The target is the Type I restriction enzyme R protein N-terminal domain-containing protein from Candidatus Pacearchaeota, or possibly one domain of it.

Target sequence: MDKEIAKSEVEKIVKKFQSYPKEKLDSMPEEDIKFQFIEPLLEALGWKREEISKEYRVLKGRADYLIKIGNQNKLVVEAKKTNVRLEEKEGKQAVSYAHHKNIKFSVLTNFKQIRVYHALSNIKNIDKNLLKDDKGYCG

Starting minibinder sequence: MSYSRIFSIDDLTSEASFTALFYLLGLIFGVLRDGKVPKKDLEEFYEELKKSPDYNEEEAKEILEYYKKYVKD

Predicted complex (target, then binder):
Amino acid sequence: MDKEIAKSEVEKIVKKFQSYPKEKLDSMPEEDIKFQFIEPLLEALGWKREEISKEYRVLKGRADYLIKIGNQNKLVVEAKKTNVRLEEKEGKQAVSYAHHKNIKFSVLTNFKQIRVYHALSNIKNIDKNLLKDDKGYCG
Amino acid sequence: MSYSRIFSIDDLTSEASFTALFYLLGLIFGVLRDGKVPKKDLEEFYEELKKSPDYNEEEAKEILEYYKKYVKD
Repeated sequence: MDKEIAKSEVEKIVKKFQSYPKEKLDSMPEEDIKFQFIEPLLEALGWKREEISKEYRVLKGRADYLIKIGNQNKLVVEAKKTNVRLEEKEGKQAVSYAHHKNIKFSVLTNFKQIRVYHALSNIKNIDKNLLKDDKGYCG
Repeated sequence: MSYSRIFSIDDLTSEASFTALFYLLGLIFGVLRDGKVPKKDLEEFYEELKKSPDYNEEEAKEILEYYKKYVKD
């Protein structure tokens, strides 16, 4: 039920994205991608506006959104323009901020592509390697 | 602490792909808000993931293993 409503809202955002010509998407600044697609996506998934902190948007090259529950930081979202391919470098950026803030989850997206990362628990000798290399691990 | 990539989508405009993502984020949402997830939600995620073009057996096992410690009894 809640999932069905959220799915319907996400479908609307995807259809809006698909209605844009490629040239328009490629020319949109990152801020337009965030405003028109990423923020609506977060709200459609059930995050309240007060839980989505934009104050980290002013931090150059770091987190775009910090999801808070109460006063606790729970999830980082990094957004890129739609024409930026999400590779190892972008993954390292996405988890770097989460690691610095001791946040367990990080999401990296240009709306079309999405990468979800989670912290590995209780691991010896891995503090030097921020992101594991395997299926997209780094370091 | 280190991070691993547990899920990847190359084209969210695929209905199957965004459906799988939606279910995964619902699991994450349950952990972050409630500290627990219903077993049904984990089962539904797995069923949707198997339909998805983004299905990867190793990633799926990692997700299932991670979330089973949060399943409600």

All structures and binding effects here are computer predictions, not measurements.

What happens when the binder's Met1 changes to Phe and Ser4 to Glu?

Prediction: Predicted binding is reduced, so the starting sequence remains the working design. At the binder's tip, Phe1 touches the target's His99 and Ala119 but lacks Met1's backbone hydrogen bond to His99. In the strand, Glu4 keeps its backbone pairing with target His118, though a charge may sit poorly against neighboring Leu120.

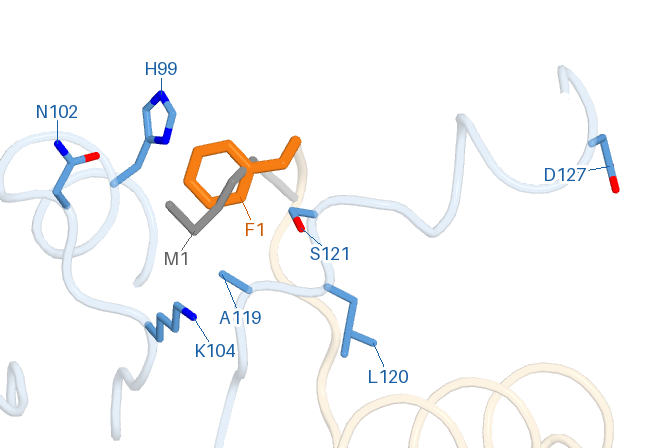
Met1 to Phe near target His99 and Ala119, with the old side chain gray, the new one orange and target residues blue. Each close-up shows one of several predicted models, with close polar atoms joined by dashes; the text goes by what most predictions agree on, which may be fewer bonds.

How does the binder respond to Leu32 to Ile with Glu44 to Trp?

Prediction: The pair is predicted to be neutral and is not kept. Ile32, in the first helix, stays against the target's Trp47 and Lys74 and trades Phe105 for Ile69, one hydrophobic contact for another. Trp44, in the second helix, gives up a salt bridge to target Lys3, which suggests that bridge is dispensable.

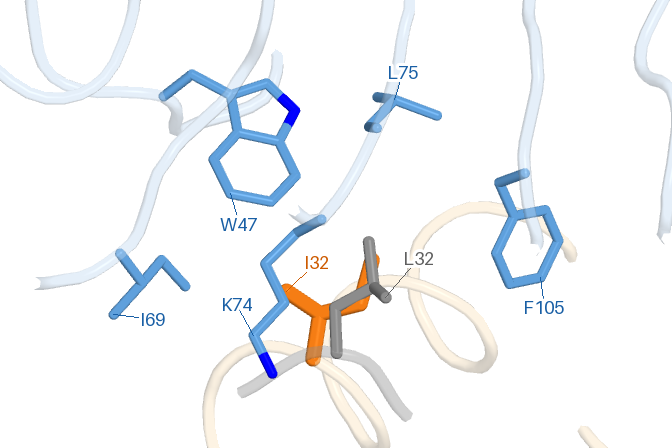
Leu32 to Ile among target Trp47, Ile69, Lys74 and Phe105.

What about Ser8 to Trp together with Arg33 to Ala?

Prediction: This is a poorer predicted binder, and its placement on the target is uncertain. In the working design, the strand's Ser8 lies against target Arg115, while the first helix's Arg33 touches target Trp47 and forms a salt bridge with Glu51. Alanine cannot make that bridge and tryptophan may crowd the strand, but neither explanation can be checked.

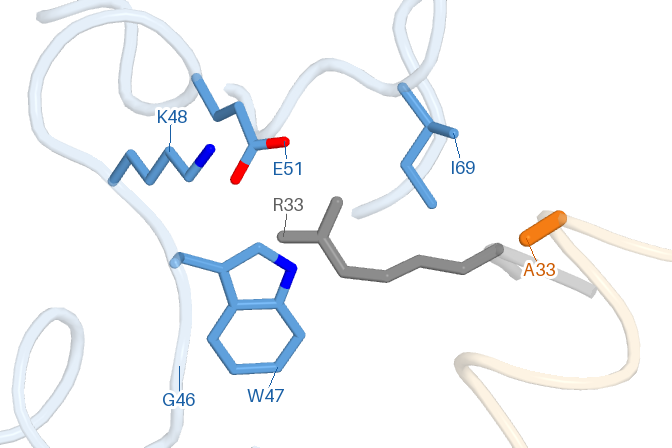
Arg33 to Ala near target Trp47 and Glu51.

What is the effect of Tyr3 to Phe and Ile9 to Val, both in the strand?

Prediction: Predicted affinity increases, and this becomes the working design. Phe3 keeps the ring among the target's Val95, Ala98, His99, Tyr117 and Ala119, but loses Tyr3's hydrogen bonds, including those to the backbone of Ala98, His99 and Ile103. Val9 still pairs with target Ile114 but drops a backbone bond to Arg115. The pocket may need only the ring, though these lost contacts do not explain the gain.

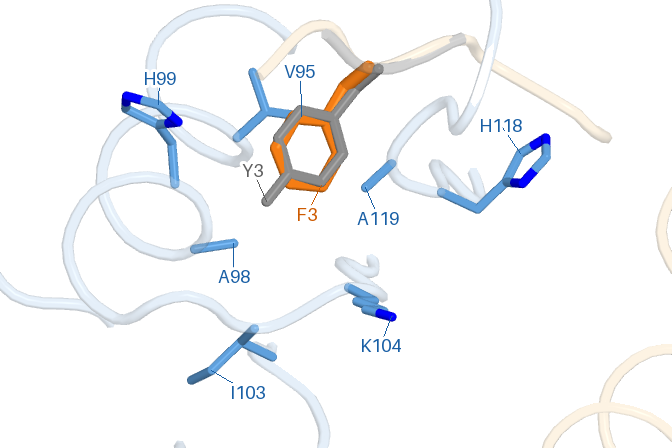
Tyr3 to Phe among target Val95, Ala98, His99 and Ala119.

Staying in the strand, what follows from Arg5 to Ser and Ser8 to Trp?

Prediction: The changes are predicted to diminish binding sharply and are dropped. Ser5 still touches the target's Arg115 and Tyr117 and removes a close approach of two positive charges, while Trp8 rests on Arg115. Yet the binder shifts, and its Met1 leaves target His99. Both trials containing Trp8 fare badly, so bulk here is suspect.

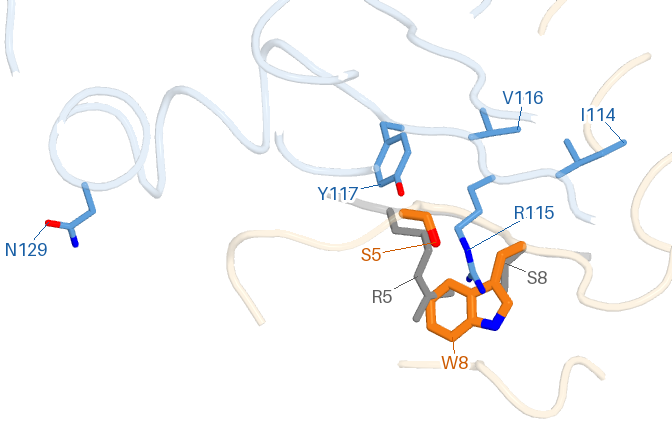
Arg5 to Ser and Ser8 to Trp beside target Arg115 and Tyr117.

How does the design fare with Met1 to Ile and Tyr66 to Gln?

Prediction: Predicted binding is greatly reduced, and the working design stands. Ile1 loses Met1's hold on the target's His99, Asn102 and Ala119. In the third helix, Tyr66 lies against target Phe105 and His118, whereas Gln66 leaves Phe105 and only grazes His118. A flexible polar side chain is probably a poor substitute for a ring on this aromatic patch.

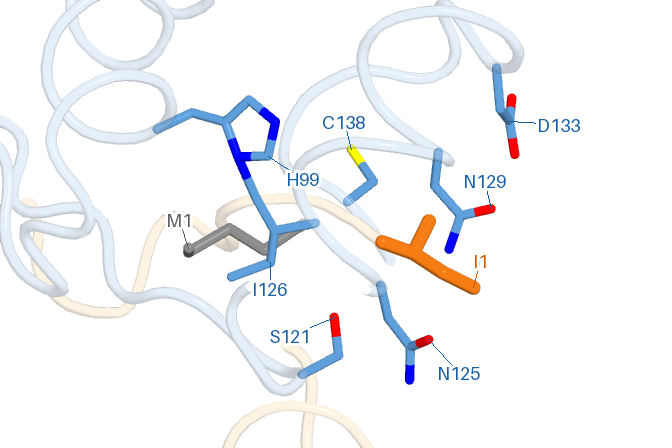
Met1 to Ile near target His99 and Asp133.

What if Phe3 changes to Gln, Ser4 to Glu and Leu12 to Arg?

Prediction: The trio is predicted to be strongly deleterious and is discarded. The binder moves, Gln3 leaves the target's Val95 and Ala98, and Glu4 no longer pairs with His118. In the loop after the strand, Arg12 loses Leu12's contacts with target Phe111, Lys112 and Ile114. Replacing two hydrophobic anchors with polar groups is a likely cause.

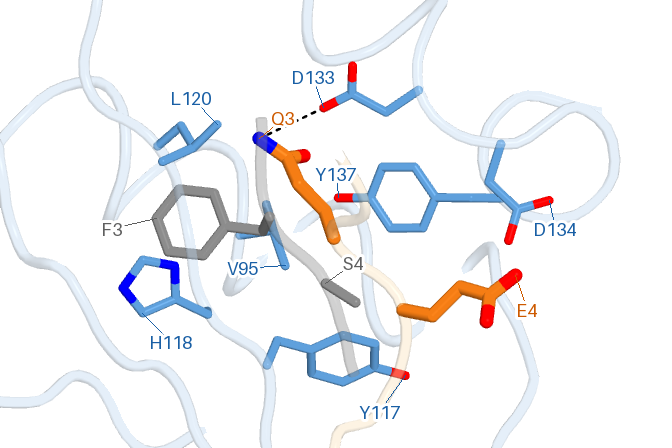
Phe3 to Gln and Ser4 to Glu near target Tyr117, His118 and Leu120.

What do Leu24 to Tyr and Leu32 to Tyr do in the first helix?

Prediction: Predicted affinity decreases, so both leucines stay. Tyr24 adds target His118 to its contact with Val116, but Tyr32 loses the target's Trp47, Lys74 and Phe105. The binder's strand also slips by one residue, with Phe3 replacing Ser4 as the partner of His118. The rings may be too large for the space beneath the helix.

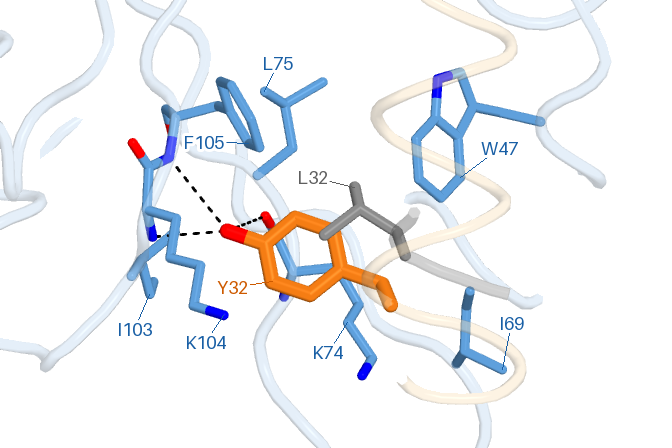
Leu32 to Tyr near target Trp47, Lys74 and Phe105.

What comes of Ser2 to Val, Glu58 to Ile and Glu62 to Asp?

Prediction: Predicted binding is essentially unchanged, and the changes are not adopted. Val2, just before the strand, retains the backbone pairing with target Leu120 and adds a contact with Ile123. Positions 58 and 62, in the third helix, have no lasting contact with the target before or after, which may explain their tolerance.

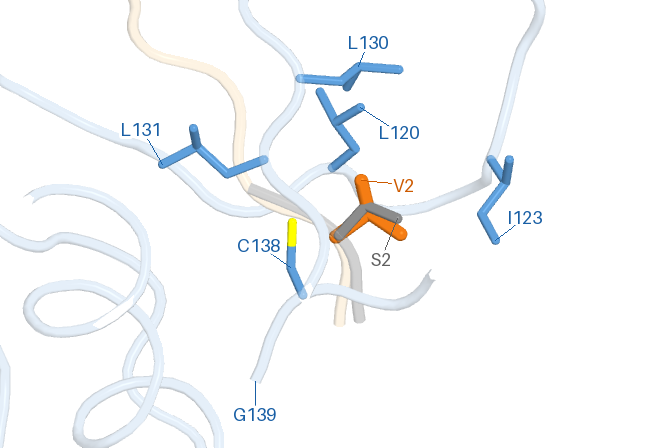
Ser2 to Val beside target Leu120 and Ile123.

How do Ser2 to Asn, Phe29 to Arg and Tyr66 to Phe affect binding?

Prediction: They are predicted to boost binding substantially, and all three enter the working design. Asn2 preserves the pairing with target Leu120, and Phe66 keeps a ring on target Phe105 and His118. In the first helix, Arg29 touches target Trp47 as Phe29 does, and also hydrogen-bonds to the backbone of Leu45, plausibly because arginine combines a long nonpolar stem with a polar tip. The binder's Asp10 gains a salt bridge to target Arg115 and a hydrogen bond to Gln113. No single change can be credited.

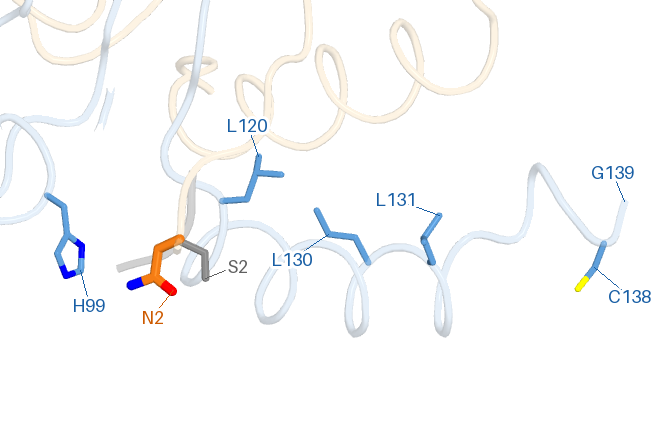
Ser2 to Asn near target Leu120 and Leu130.

What is the result of Ser4 to Leu, Leu25 to Phe and Leu32 to Ile?

Prediction: The result is a poorer predicted binder, which is set aside. In the first helix, Phe25 reaches beyond the target's Leu45 to Trp47 and Val107, and Ile32 adds Trp47. However, the strand slips: Leu4 trades target His118 and Leu120 for Arg115 and Tyr117, and Phe3 leaves Val95 and Ala98. Extra helix contacts apparently cannot compensate.

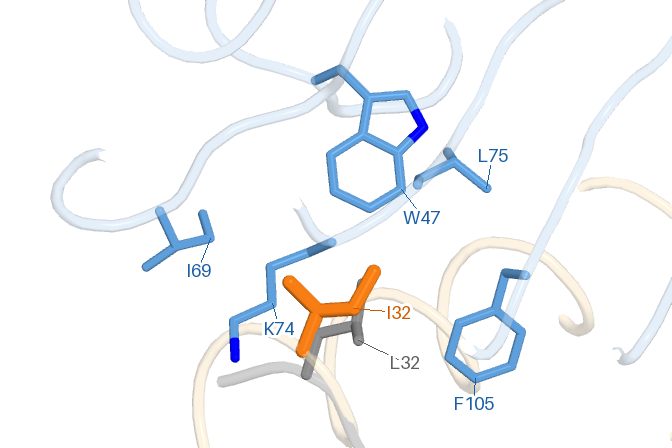
Leu32 to Ile among target Trp47, Ile69, Lys74 and Phe105.

What happens with Ile6 to Phe and Leu32 to Asp?

Prediction: Predicted affinity decreases steeply, and neither is kept. Phe6 loses Ile6's backbone pairing with target Val116 and lies on Arg115 and Tyr117 as the strand slides. Asp32 stays by target Lys74 and Phe105 but loses Ile69 and forms no salt bridge. A charge is probably costly on this largely hydrophobic patch.

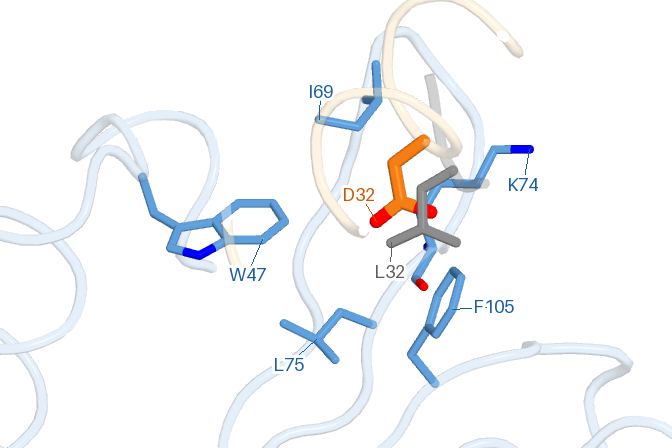
Leu32 to Asp near target Ile69, Lys74 and Phe105.

And Ser4 to Leu combined with Ile6 to Thr?

Prediction: This pair is predicted to be highly deleterious and is rejected. Leu4 again moves to the target's Arg115 and Tyr117. Thr6 gains a hydrogen bond to Arg115 but loses Val116 and His118, and Phe3 is displaced from its pocket. The original alignment may depend on a small residue at 4 and a hydrophobic one at 6.

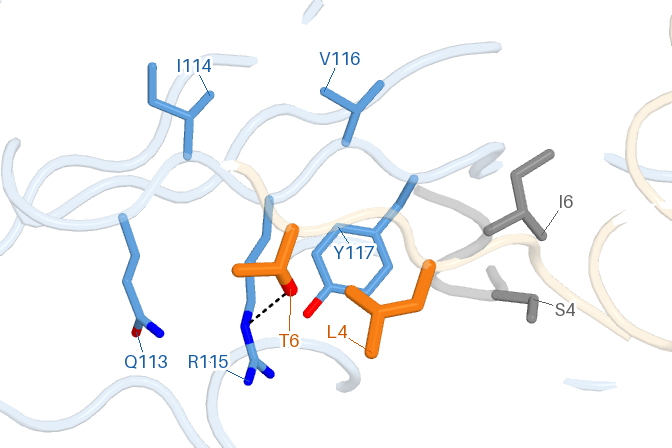
Ser4 to Leu and Ile6 to Thr beside target Gln113, Arg115 and Tyr117, with the old binder overlaid on the new pose.

What do Ser4 to Leu and Leu32 to Ile do on their own?

Prediction: Predicted binding is severely reduced, leaving the working design in place. Ile32 keeps the target's Ile69, Lys74 and Phe105 and adds Leu75, but Leu4 loses its pairing with His118. Since Ile32 appears in an earlier neutral trial, Leu4 is the likelier cause. The loss is milder when Phe25 is also present, so that ring may offset some of it.

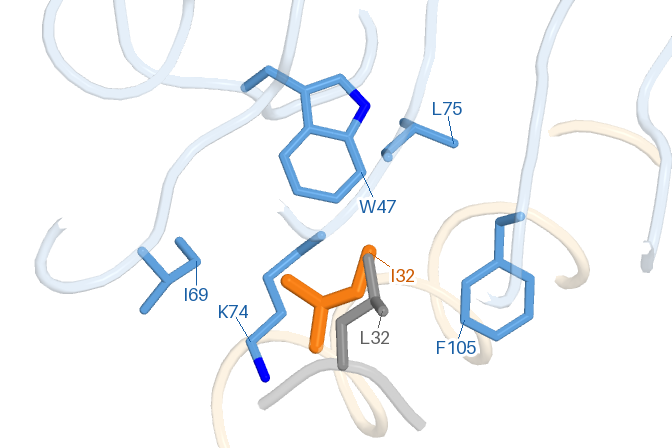
Leu32 to Ile among target Ile69, Lys74, Leu75 and Phe105.

How does the binder take Phe3 to Glu with Val31 to Ile?

Prediction: The changes are predicted to diminish binding greatly and are not retained. Glu3 loses all of the ring's contacts, including the target's Val95, Ala98 and Tyr117. As the binder shifts, Ile31 in the first helix loses Val31's contact with target Phe105. Together with the Gln3 trial, this suggests the pocket disfavors polar replacements for the ring.

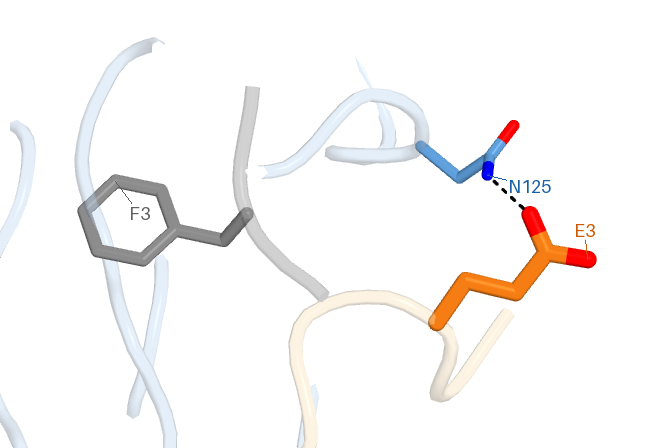
Phe3 to Glu with target Asn125, the old binder overlaid on the new pose.

What about Arg5 to Lys, Ile6 to Thr and Leu32 to Ile?

Prediction: Predicted affinity decreases, and the working design is retained. Ile32 keeps the same target partners as Leu32, but the strand slips. Lys5 leaves the target's Arg115 and Tyr117 and takes over the pairing with Val116, while Thr6 moves to Gln113 and Arg115. Both trials with Thr6 show this displacement, though neither tests it alone.

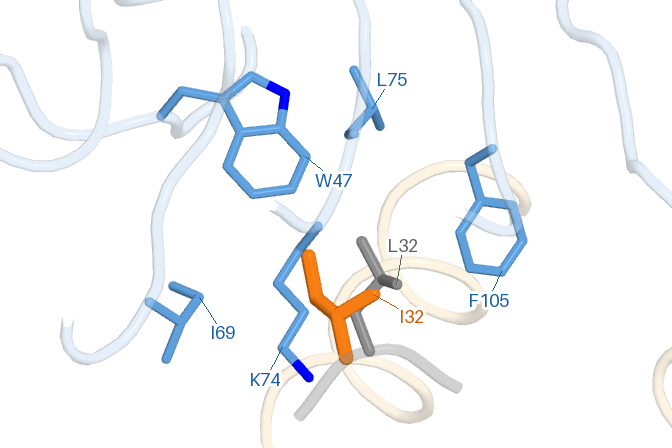
Leu32 to Ile beside target Ile69, Lys74 and Phe105.

Which design is best overall?

The best carries Ser2 to Asn, Tyr3 to Phe, Ile9 to Val, Phe29 to Arg and Tyr66 to Phe. It is a far better predicted binder than the start, with a confidently modelled interface.

Final sequence: MNFSRIFSVDDLTSEASFTALFYLLGLIRGVLRDGKVPKKDLEEFYEELKKSPDYNEEEAKEILEFYKKYVKD

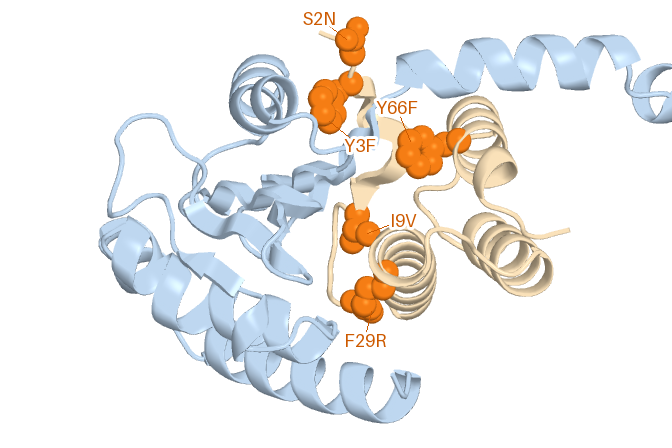
The final complex, with the target pale blue, the binder pale orange and the side chains that differ from the start as orange spheres.

What does this target want from a binder?

The predictions favor a strand whose backbone pairs with the target's Ile114, Val116, His118 and Leu120. On the binder, they favor Phe3 in the pocket around target Val95 and Ala98, a small Ser4, a hydrophobic Ile6, and Asp10 opposite target Arg115. Along the first helix, nonpolar residues such as Leu25 and Leu32 cover the target's Leu45, Ile69 and Phe105, while Arg29 reaches the Leu45 backbone and Arg33 meets Glu51. Binder position 66 appears to need a ring against target Phe105 and His118.

The predictions disfavor combinations containing Gln or Glu at binder position 3, Leu or Glu at 4, Thr or Phe at 6, Trp at 8, or Tyr or Asp at 32. These changes are never tested singly, but every trial that shifts the binder's pose reduces predicted binding, even when it adds contacts elsewhere.